Student: The target is a signal-transduction protein from Metallosphaera, possibly just one domain of it: MKLINNLKVSKVLITGPDTKVSDLLKTMTENSISIAIVSDGKVLGTVSKERLEKIERPEEPVSQFINENVITVTGDEDSLYLLSLLLKNKLDCLVLTKRNKILGALTLSDLLYSIQKRAELS

The starting nanobody is: QVQLQESGGGLVQAGGSLRLSCKASGISLSSLVMTWYRQAPGKERELVALILPNGETATVDSVKGRFTISRDNVQNTVYLEMNNLKPEDTAVYYCNAMDFPTKRHYWGQGTQVTVSS

A model of the two together, with the target as the first chain:
Amino acid sequence: MKLINNLKVSKVLITGPDTKVSDLLKTMTENSISIAIVSDGKVLGTVSKERLEKIERPEEPVSQFINENVITVTGDEDSLYLLSLLLKNKLDCLVLTKRNKILGALTLSDLLYSIQKRAELS
Amino acid sequence: QVQLQESGGGLVQAGGSLRLSCKASGISLSSLVMTWYRQAPGKERELVALILPNGETATVDSVKGRFTISRDNVQNTVYLEMNNLKPEDTAVYYCNAMDFPTKRHYWGQGTQVTVSS
């Protein structure tokens, strides 16, 4: 489990837009990674392993199946604000960045875990 | 004085349903983050579901599709609708309120839910 600023953070896989769904899914499974970020020098979008598993044409490039609505956050934000942002925008994750470097992703599970831990300090 | 009172727990057979209630007094629910937690014997307390002031909700994967959190601002009450109950849902269920600006938490006393197989 990885923590940054007391937030649970998911490791990400960064891949190119022409990567086949089947190849990406294999790599994510082998490395226990649930979120991929698709980039060609700039971030194009994100996709979850869960969504990739439901694609019926695994030979196609991943760029056809990404969510292009990428929201980046710094980790300094309040976890409830981050949860609201994720839910409002119907995202699988928020992308955690610092100084233009991708540090990981914040999934629903990550945010709920972080909220649970803060409640124990009440 | 802020007080939370849970009710609606009890004994139910697997596959059954219960609705838990959490009535708040001393503060309006409209500005609070309301959360249901549960604690089974010998386990850590875990988050089950929450509802934000703006009405957005979230649930953990283990209860997704089976449990629904809702809020009635007129009755100042939060609910947890639990369907298709399983023995592993057996726990004491706690209502938690968080005052968003201050981050202060308030806890209820809990209500027992027991699901028999």

Tutor: All structures here are computed, and every binding outcome is a prediction drawn from them, not a measurement.

Student: Numbering straight along each chain, should L29V in the nanobody be avoided?

Tutor: No, it boosts predicted binding. Residue 29 lies in CDR1 and has no steady contact with the target as either leucine or valine, so the contacts don't explain the gain. The shorter side chain may influence how the loop sits. This mutant becomes the reference, the design to beat.

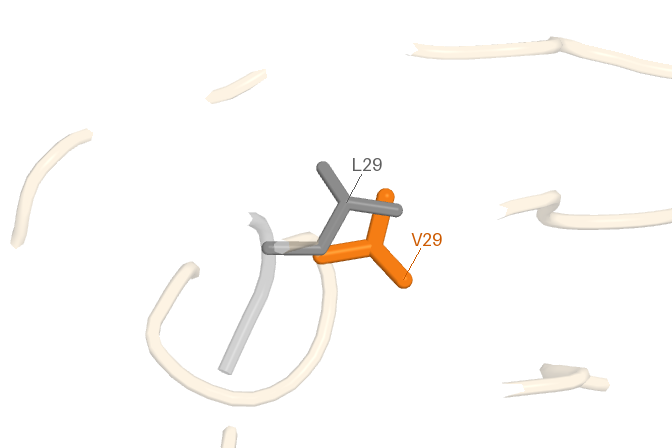
L29V, with no target residue near enough to draw; in close-ups the old side chain is gray, the new one orange and target residues blue. Dashes in these pictures mark polar contacts in a single prediction; the text follows the consensus of the predictions, so the two can differ.

Student: Compared with the reference, does F100Y/H105N improve binding?

Tutor: No, predicted binding declines sharply. In the reference's CDR3, Phe100 rests against the target's Leu80, and His105 against its Ala119 and Ser122. The mutant cannot be placed reliably on the target, so there are no new contacts to interpret, and neither substitution can be blamed alone. The reference stays.

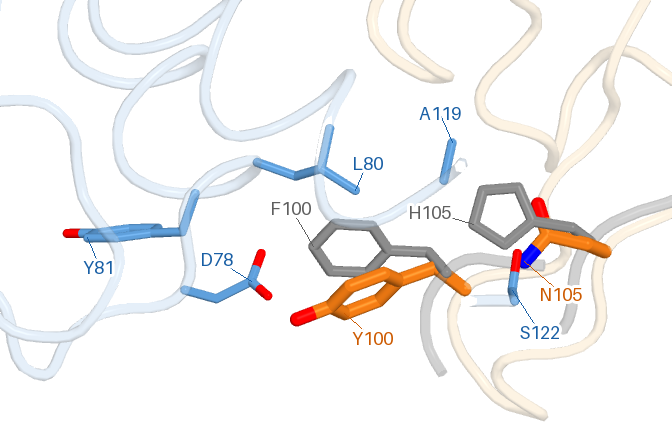
F100Y/H105N laid onto the reference's pose, with target Asp78, Leu80, Tyr81, Ala119 and Ser122.

Student: What's V33T likely to do to binding?

Tutor: Likely enhance it. Val33 in CDR1 touches the target's Leu80, and threonine does too. It keeps valine's branched shape while trading a methyl for a hydroxyl, which might suit a partly exposed spot, though no new hydrogen bond to the target appears. Thr33 joins Val29 in the reference.

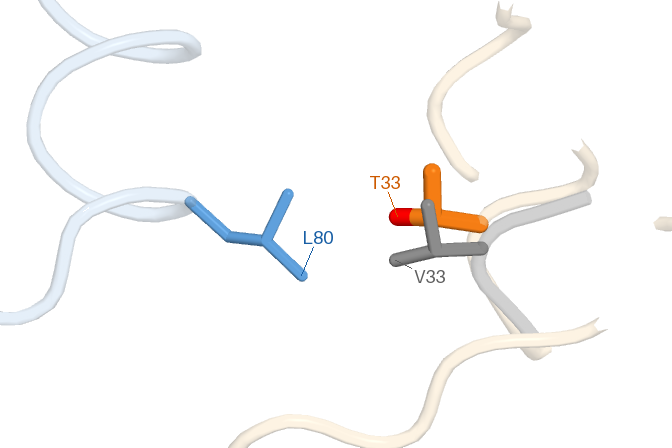
V33T beside target Leu80.

Student: How does M98F change affinity for the target?

Tutor: It probably lowers it a great deal. Phenylalanine at this CDR3 position still reaches the target's Leu80, as methionine does, but the binder's Phe100 loses its own contact with that leucine. A new backbone hydrogen bond between binder Arg45 and target Gln116 doesn't make up the difference. A rigid ring may crowd a space that flexible methionine shares comfortably, so Met98 stays.

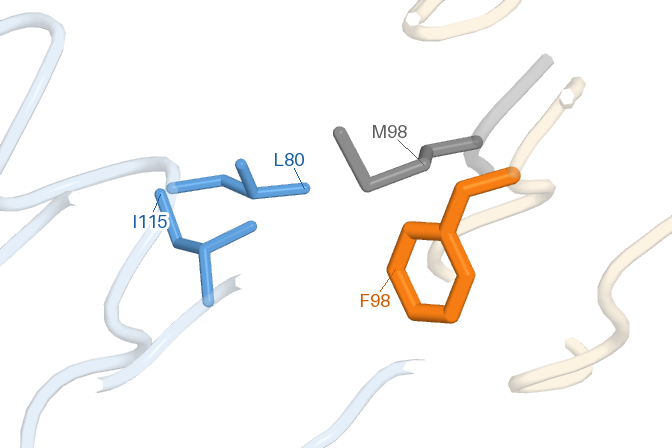
M98F with target Leu80 and Ile115.

Student: Does S31R weaken or strengthen the binder's grip?

Tutor: Neither, the modelled grip is essentially unchanged. Serine at this CDR1 position has no steady partner on the target, and the longer, positively charged arginine finds none either. The reference keeps Ser31.

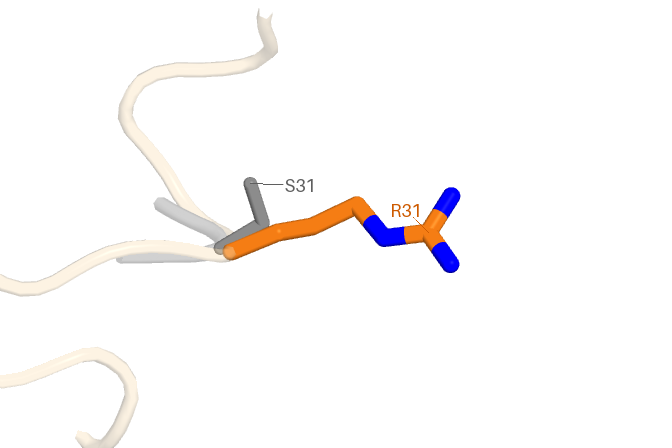
S31R, with no target residue close enough to show.

Student: What's the binding verdict on K103Y?

Tutor: Unfavorable: much weaker predicted binding. Lys103 in CDR3 forms a salt bridge with the target's Asp78, while also lying near the like charge of its Arg118. Tyrosine removes the charge and adds a bulky ring, and no dependable binding arrangement emerges. Either change could matter. Lys103 is retained.

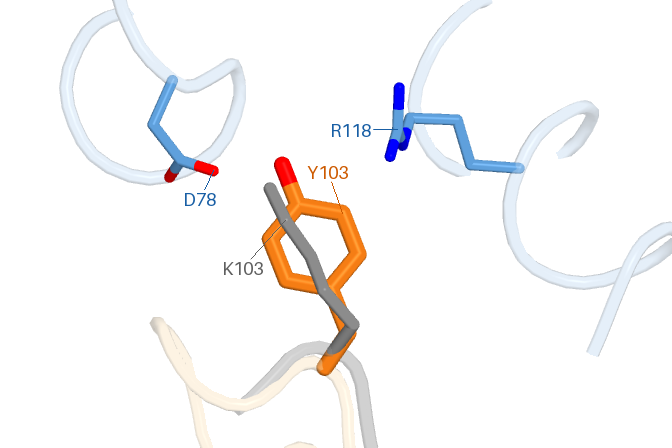
K103Y laid onto the reference's pose, with target Asp78 and Arg118.

Student: Should E56L/H105N be avoided?

Tutor: No, the pair is predicted to boost binding. In CDR2, Glu56 lies against the target's Leu87, whereas Leu56 touches both Leu87 and Lys88. A hydrophobic side chain plausibly suits that leucine and the hydrocarbon stem of the lysine. In CDR3, Asn105 keeps the histidine's contact with target Ala119 and its hydrogen bond to Ser122, with less packing on that serine. The gain can't be assigned to either substitution alone, and both enter the reference.

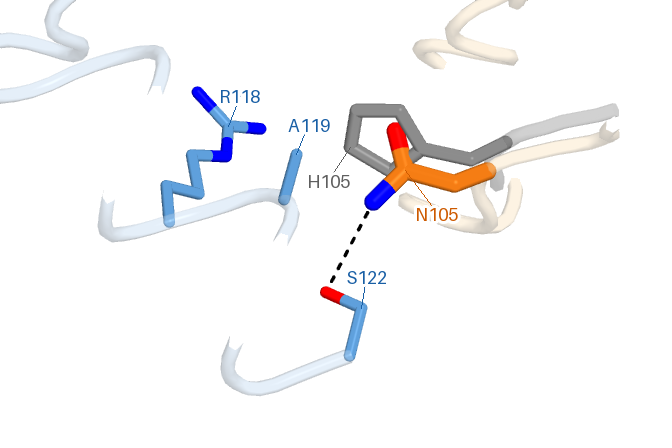
H105N, one of the two substitutions, with target Arg118, Ala119 and Ser122.

Student: Does F100Y/T102R bind better than this reference?

Tutor: No, predicted binding is on a par. Phe100 touches the target's Asp78 and Leu80, while the more polar Tyr100 keeps only Asp78. Residue 102, also in CDR3, has no steady contact as threonine or arginine, and binder Asn105 loses its contact with target Ala119. So Tyr100 can be tolerated, at least in this combination, which leaves the earlier F100Y/H105N result unexplained. Neither substitution is kept.

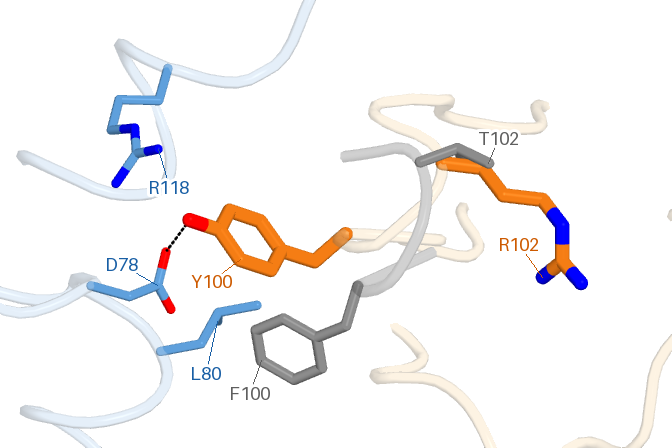
F100Y/T102R with target Asp78, Leu80 and Arg118.

Student: What's K103Y likely to do on the present reference?

Tutor: Likely diminish binding severely. Here Lys103 has no steady target contact, so a lost salt bridge can't be the whole story. Tyr103 touches the target's Met1, Leu3, Arg118 and Ala119 and hydrogen-bonds to its Ser79, but the binder shifts. Its Thr33 leaves target Leu80, and its framework Tyr37 leaves target Gln116 and Ala119. The ring's new contacts seem to come at the expense of a better overall fit. Lys103 stays.

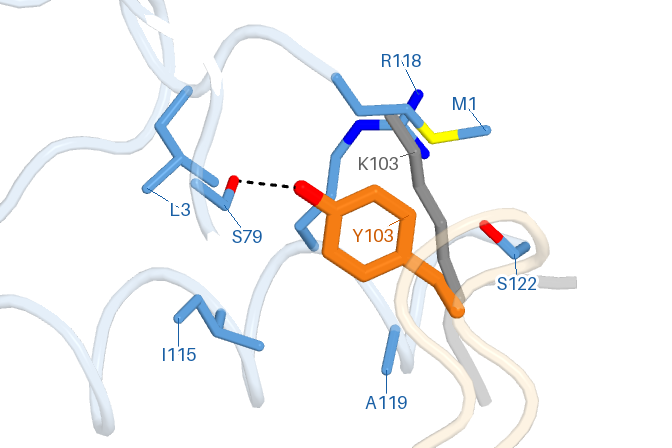
K103Y with the reference laid onto the new pose, showing target Met1, Leu3, Ser79, Ile115, Arg118, Ala119 and Ser122.

Student: How does S31R change affinity now that Leu56 and Asn105 are in place?

Tutor: It probably leaves it unchanged. Once more, neither serine nor arginine engages the target steadily, which suggests this position lies outside the interface. Ser31 remains.

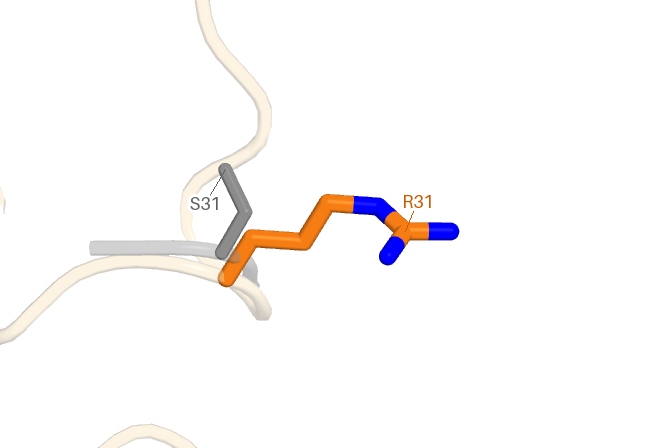
S31R, with no target residue within drawing range.

Student: Does R104V loosen or tighten the grip?

Tutor: Neither, the computed grip is about the same. Although residue 104 is in CDR3, next to the contacting Asn105, it makes no lasting contact as arginine or valine. That may be why it can give up both length and charge. The reference keeps Arg104.

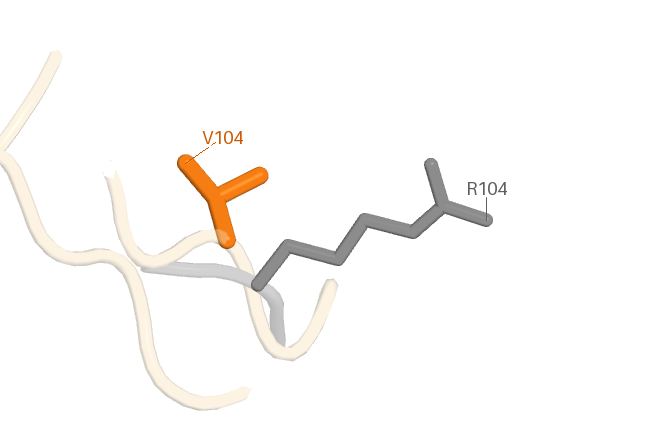
R104V, with no target residue near enough to appear.

Student: What's the verdict on M98F/K103Y?

Tutor: Unfavorable: binding is expected to be far weaker. Met98 sits against the target's Leu80 and Arg118, but Phe98 meets its Met1, Ile115 and Ala119 instead, and Tyr103 also reaches Met1. The binder shifts, and its Thr33 and Tyr37 again lose their packing on target Leu80, Gln116 and Ala119. Tyr37 gains a hydrogen bond to Gln116, and binder Leu47 and Leu52 pick up target Leu108 and Leu87 respectively, without rescuing the mutant. Each substitution also fares badly alone, and both are dropped.

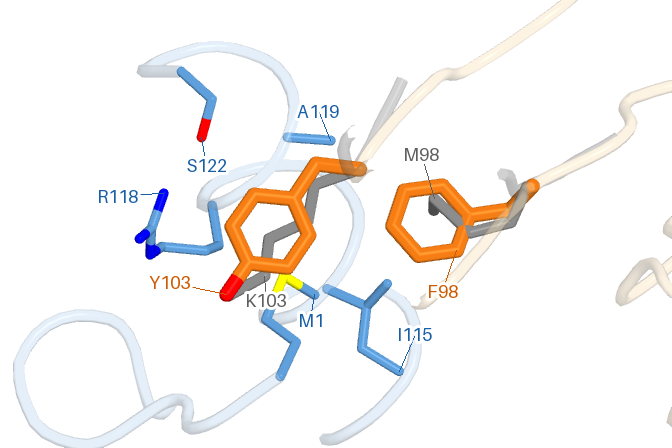
M98F/K103Y with the reference laid onto the new pose, showing target Met1, Ile115, Arg118, Ala119 and Ser122.

Student: Should L56V be avoided?

Tutor: Yes, predicted binding drops steeply. Valine touches the same target residues as leucine, Leu87 and Lys88, but the packing around it rearranges. Binder Leu50 trades target Leu112 for Ile115, binder Leu52 and Ala58 gain target Leu80 and Leu83 respectively, and binder Met98 loses Leu80. Perhaps the shorter side chain makes CDR2 settle differently to reach its partners. Being hydrophobic is apparently not enough here, and Leu56 stays.

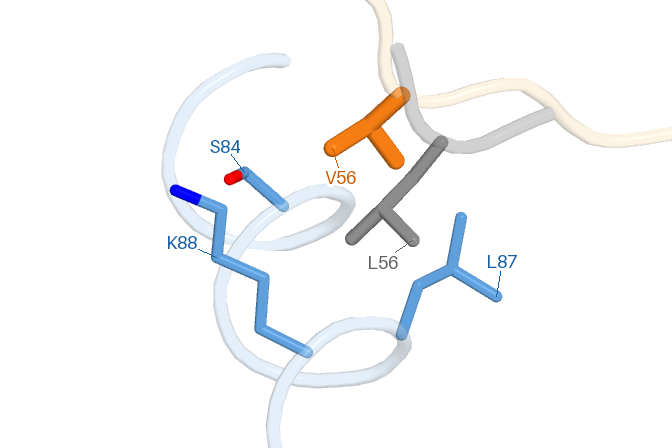
L56V with target Ser84, Leu87 and Lys88.

Student: Is L56E/N105F an improvement on the reference?

Tutor: No, modelled binding declines greatly. Glu56 keeps contact with the target's Lys88, without a salt bridge, and loses Leu87. Phe105 lies against target Ala119 and Ser122 but cannot make asparagine's side-chain hydrogen bond to the serine. Meanwhile, binder Leu47 loses target Ile115, and binder Met98 swaps target Leu80 for Ile115. Either substitution could be responsible, and neither is carried forward.

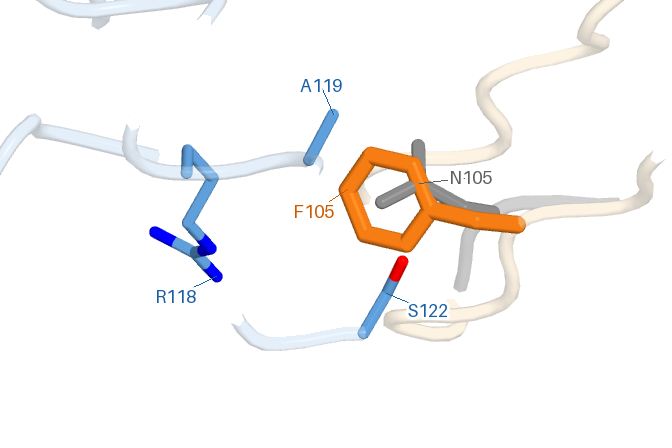
N105F, one of the two substitutions, with target Arg118, Ala119 and Ser122.

Student: What's A58E likely to do to binding?

Tutor: Likely diminish it drastically. Ala58 in CDR2 nestles against the target's Leu112, and with glutamate there the prediction yields no trustworthy placement of the binder. A larger, charged side chain is presumably hard to accommodate against that hydrophobic surface. Ala58 is retained.

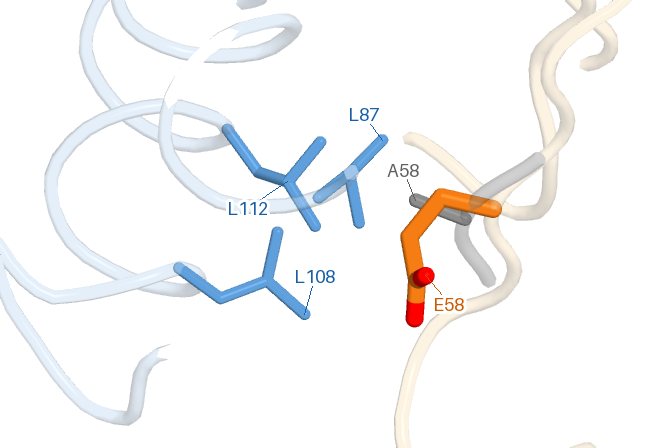
A58E with target Leu87, Leu108 and Leu112.

Student: How does L50M change affinity?

Tutor: It probably lowers it. Leu50 in CDR2 contacts the target's Leu83 and Leu112. Methionine touches its Leu80 and Ile115 instead, and binder Asn105 loses target Ala119. Both side chains are hydrophobic, so leucine's branched shape may simply fit better. Leu50 stays.

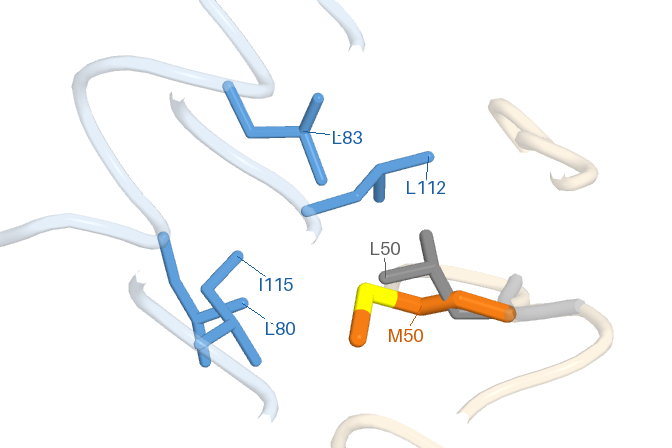
L50M with target Leu80, Leu83, Leu112 and Ile115.

Student: Which design is best overall?

Tutor: The one carrying L29V/V33T/E56L/H105N. It has a confidently modelled interface and is predicted to bind far better than the start: QVQLQESGGGLVQAGGSLRLSCKASGISVSSLTMTWYRQAPGKERELVALILPNGLTATVDSVKGRFTISRDNVQNTVYLEMNNLKPEDTAVYYCNAMDFPTKRNYWGQGTQVTVSS

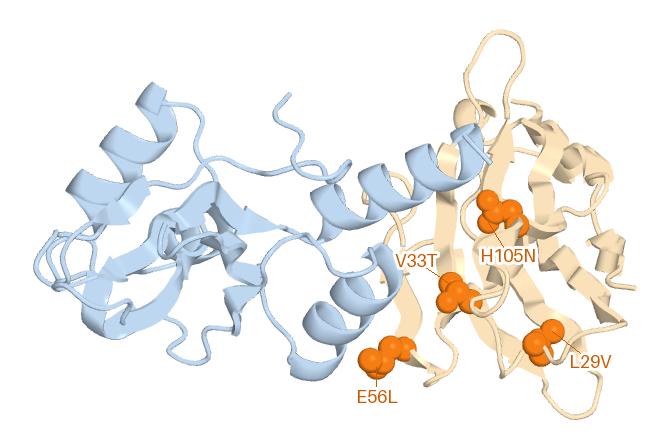
The final complex, with the target pale blue, the binder pale orange and side chains that differ from the start as orange spheres.

Student: So what does this target want from a binder?

Tutor: The predictions favor closely fitted, largely hydrophobic packing on two helical stretches of the target, Leu80 to Lys88 and Leu112 to Glu120. The binder's Thr33, flexible Met98 and aromatic Phe100 surround target Leu80. In CDR2, leucine is favored at 50, against target Leu83 and Leu112, and at 56, against Leu87 and Lys88, with a small alanine at 58. Binder Leu52 and Asn54 meet target Ser84 through packing and a hydrogen bond, respectively.

The framework contributes too, though no mutant tests it: Tyr37, Leu47 and Trp107 together cover target Ile115, Gln116 and Ala119, and Glu44 forms a salt bridge with target Lys117. Binder position 105 appears to suit a polar side chain that can hydrogen-bond to target Ser122. Valine is preferred to leucine at 29 for reasons the contacts don't reveal, while 31 and 104 look tolerant.

The predictions argue against phenylalanine at 98, tyrosine at 103, glutamate at 58, and even the mild changes to valine at 56 or methionine at 50. They favor preserving the existing fit, especially around target Leu80, over adding contacts that displace it.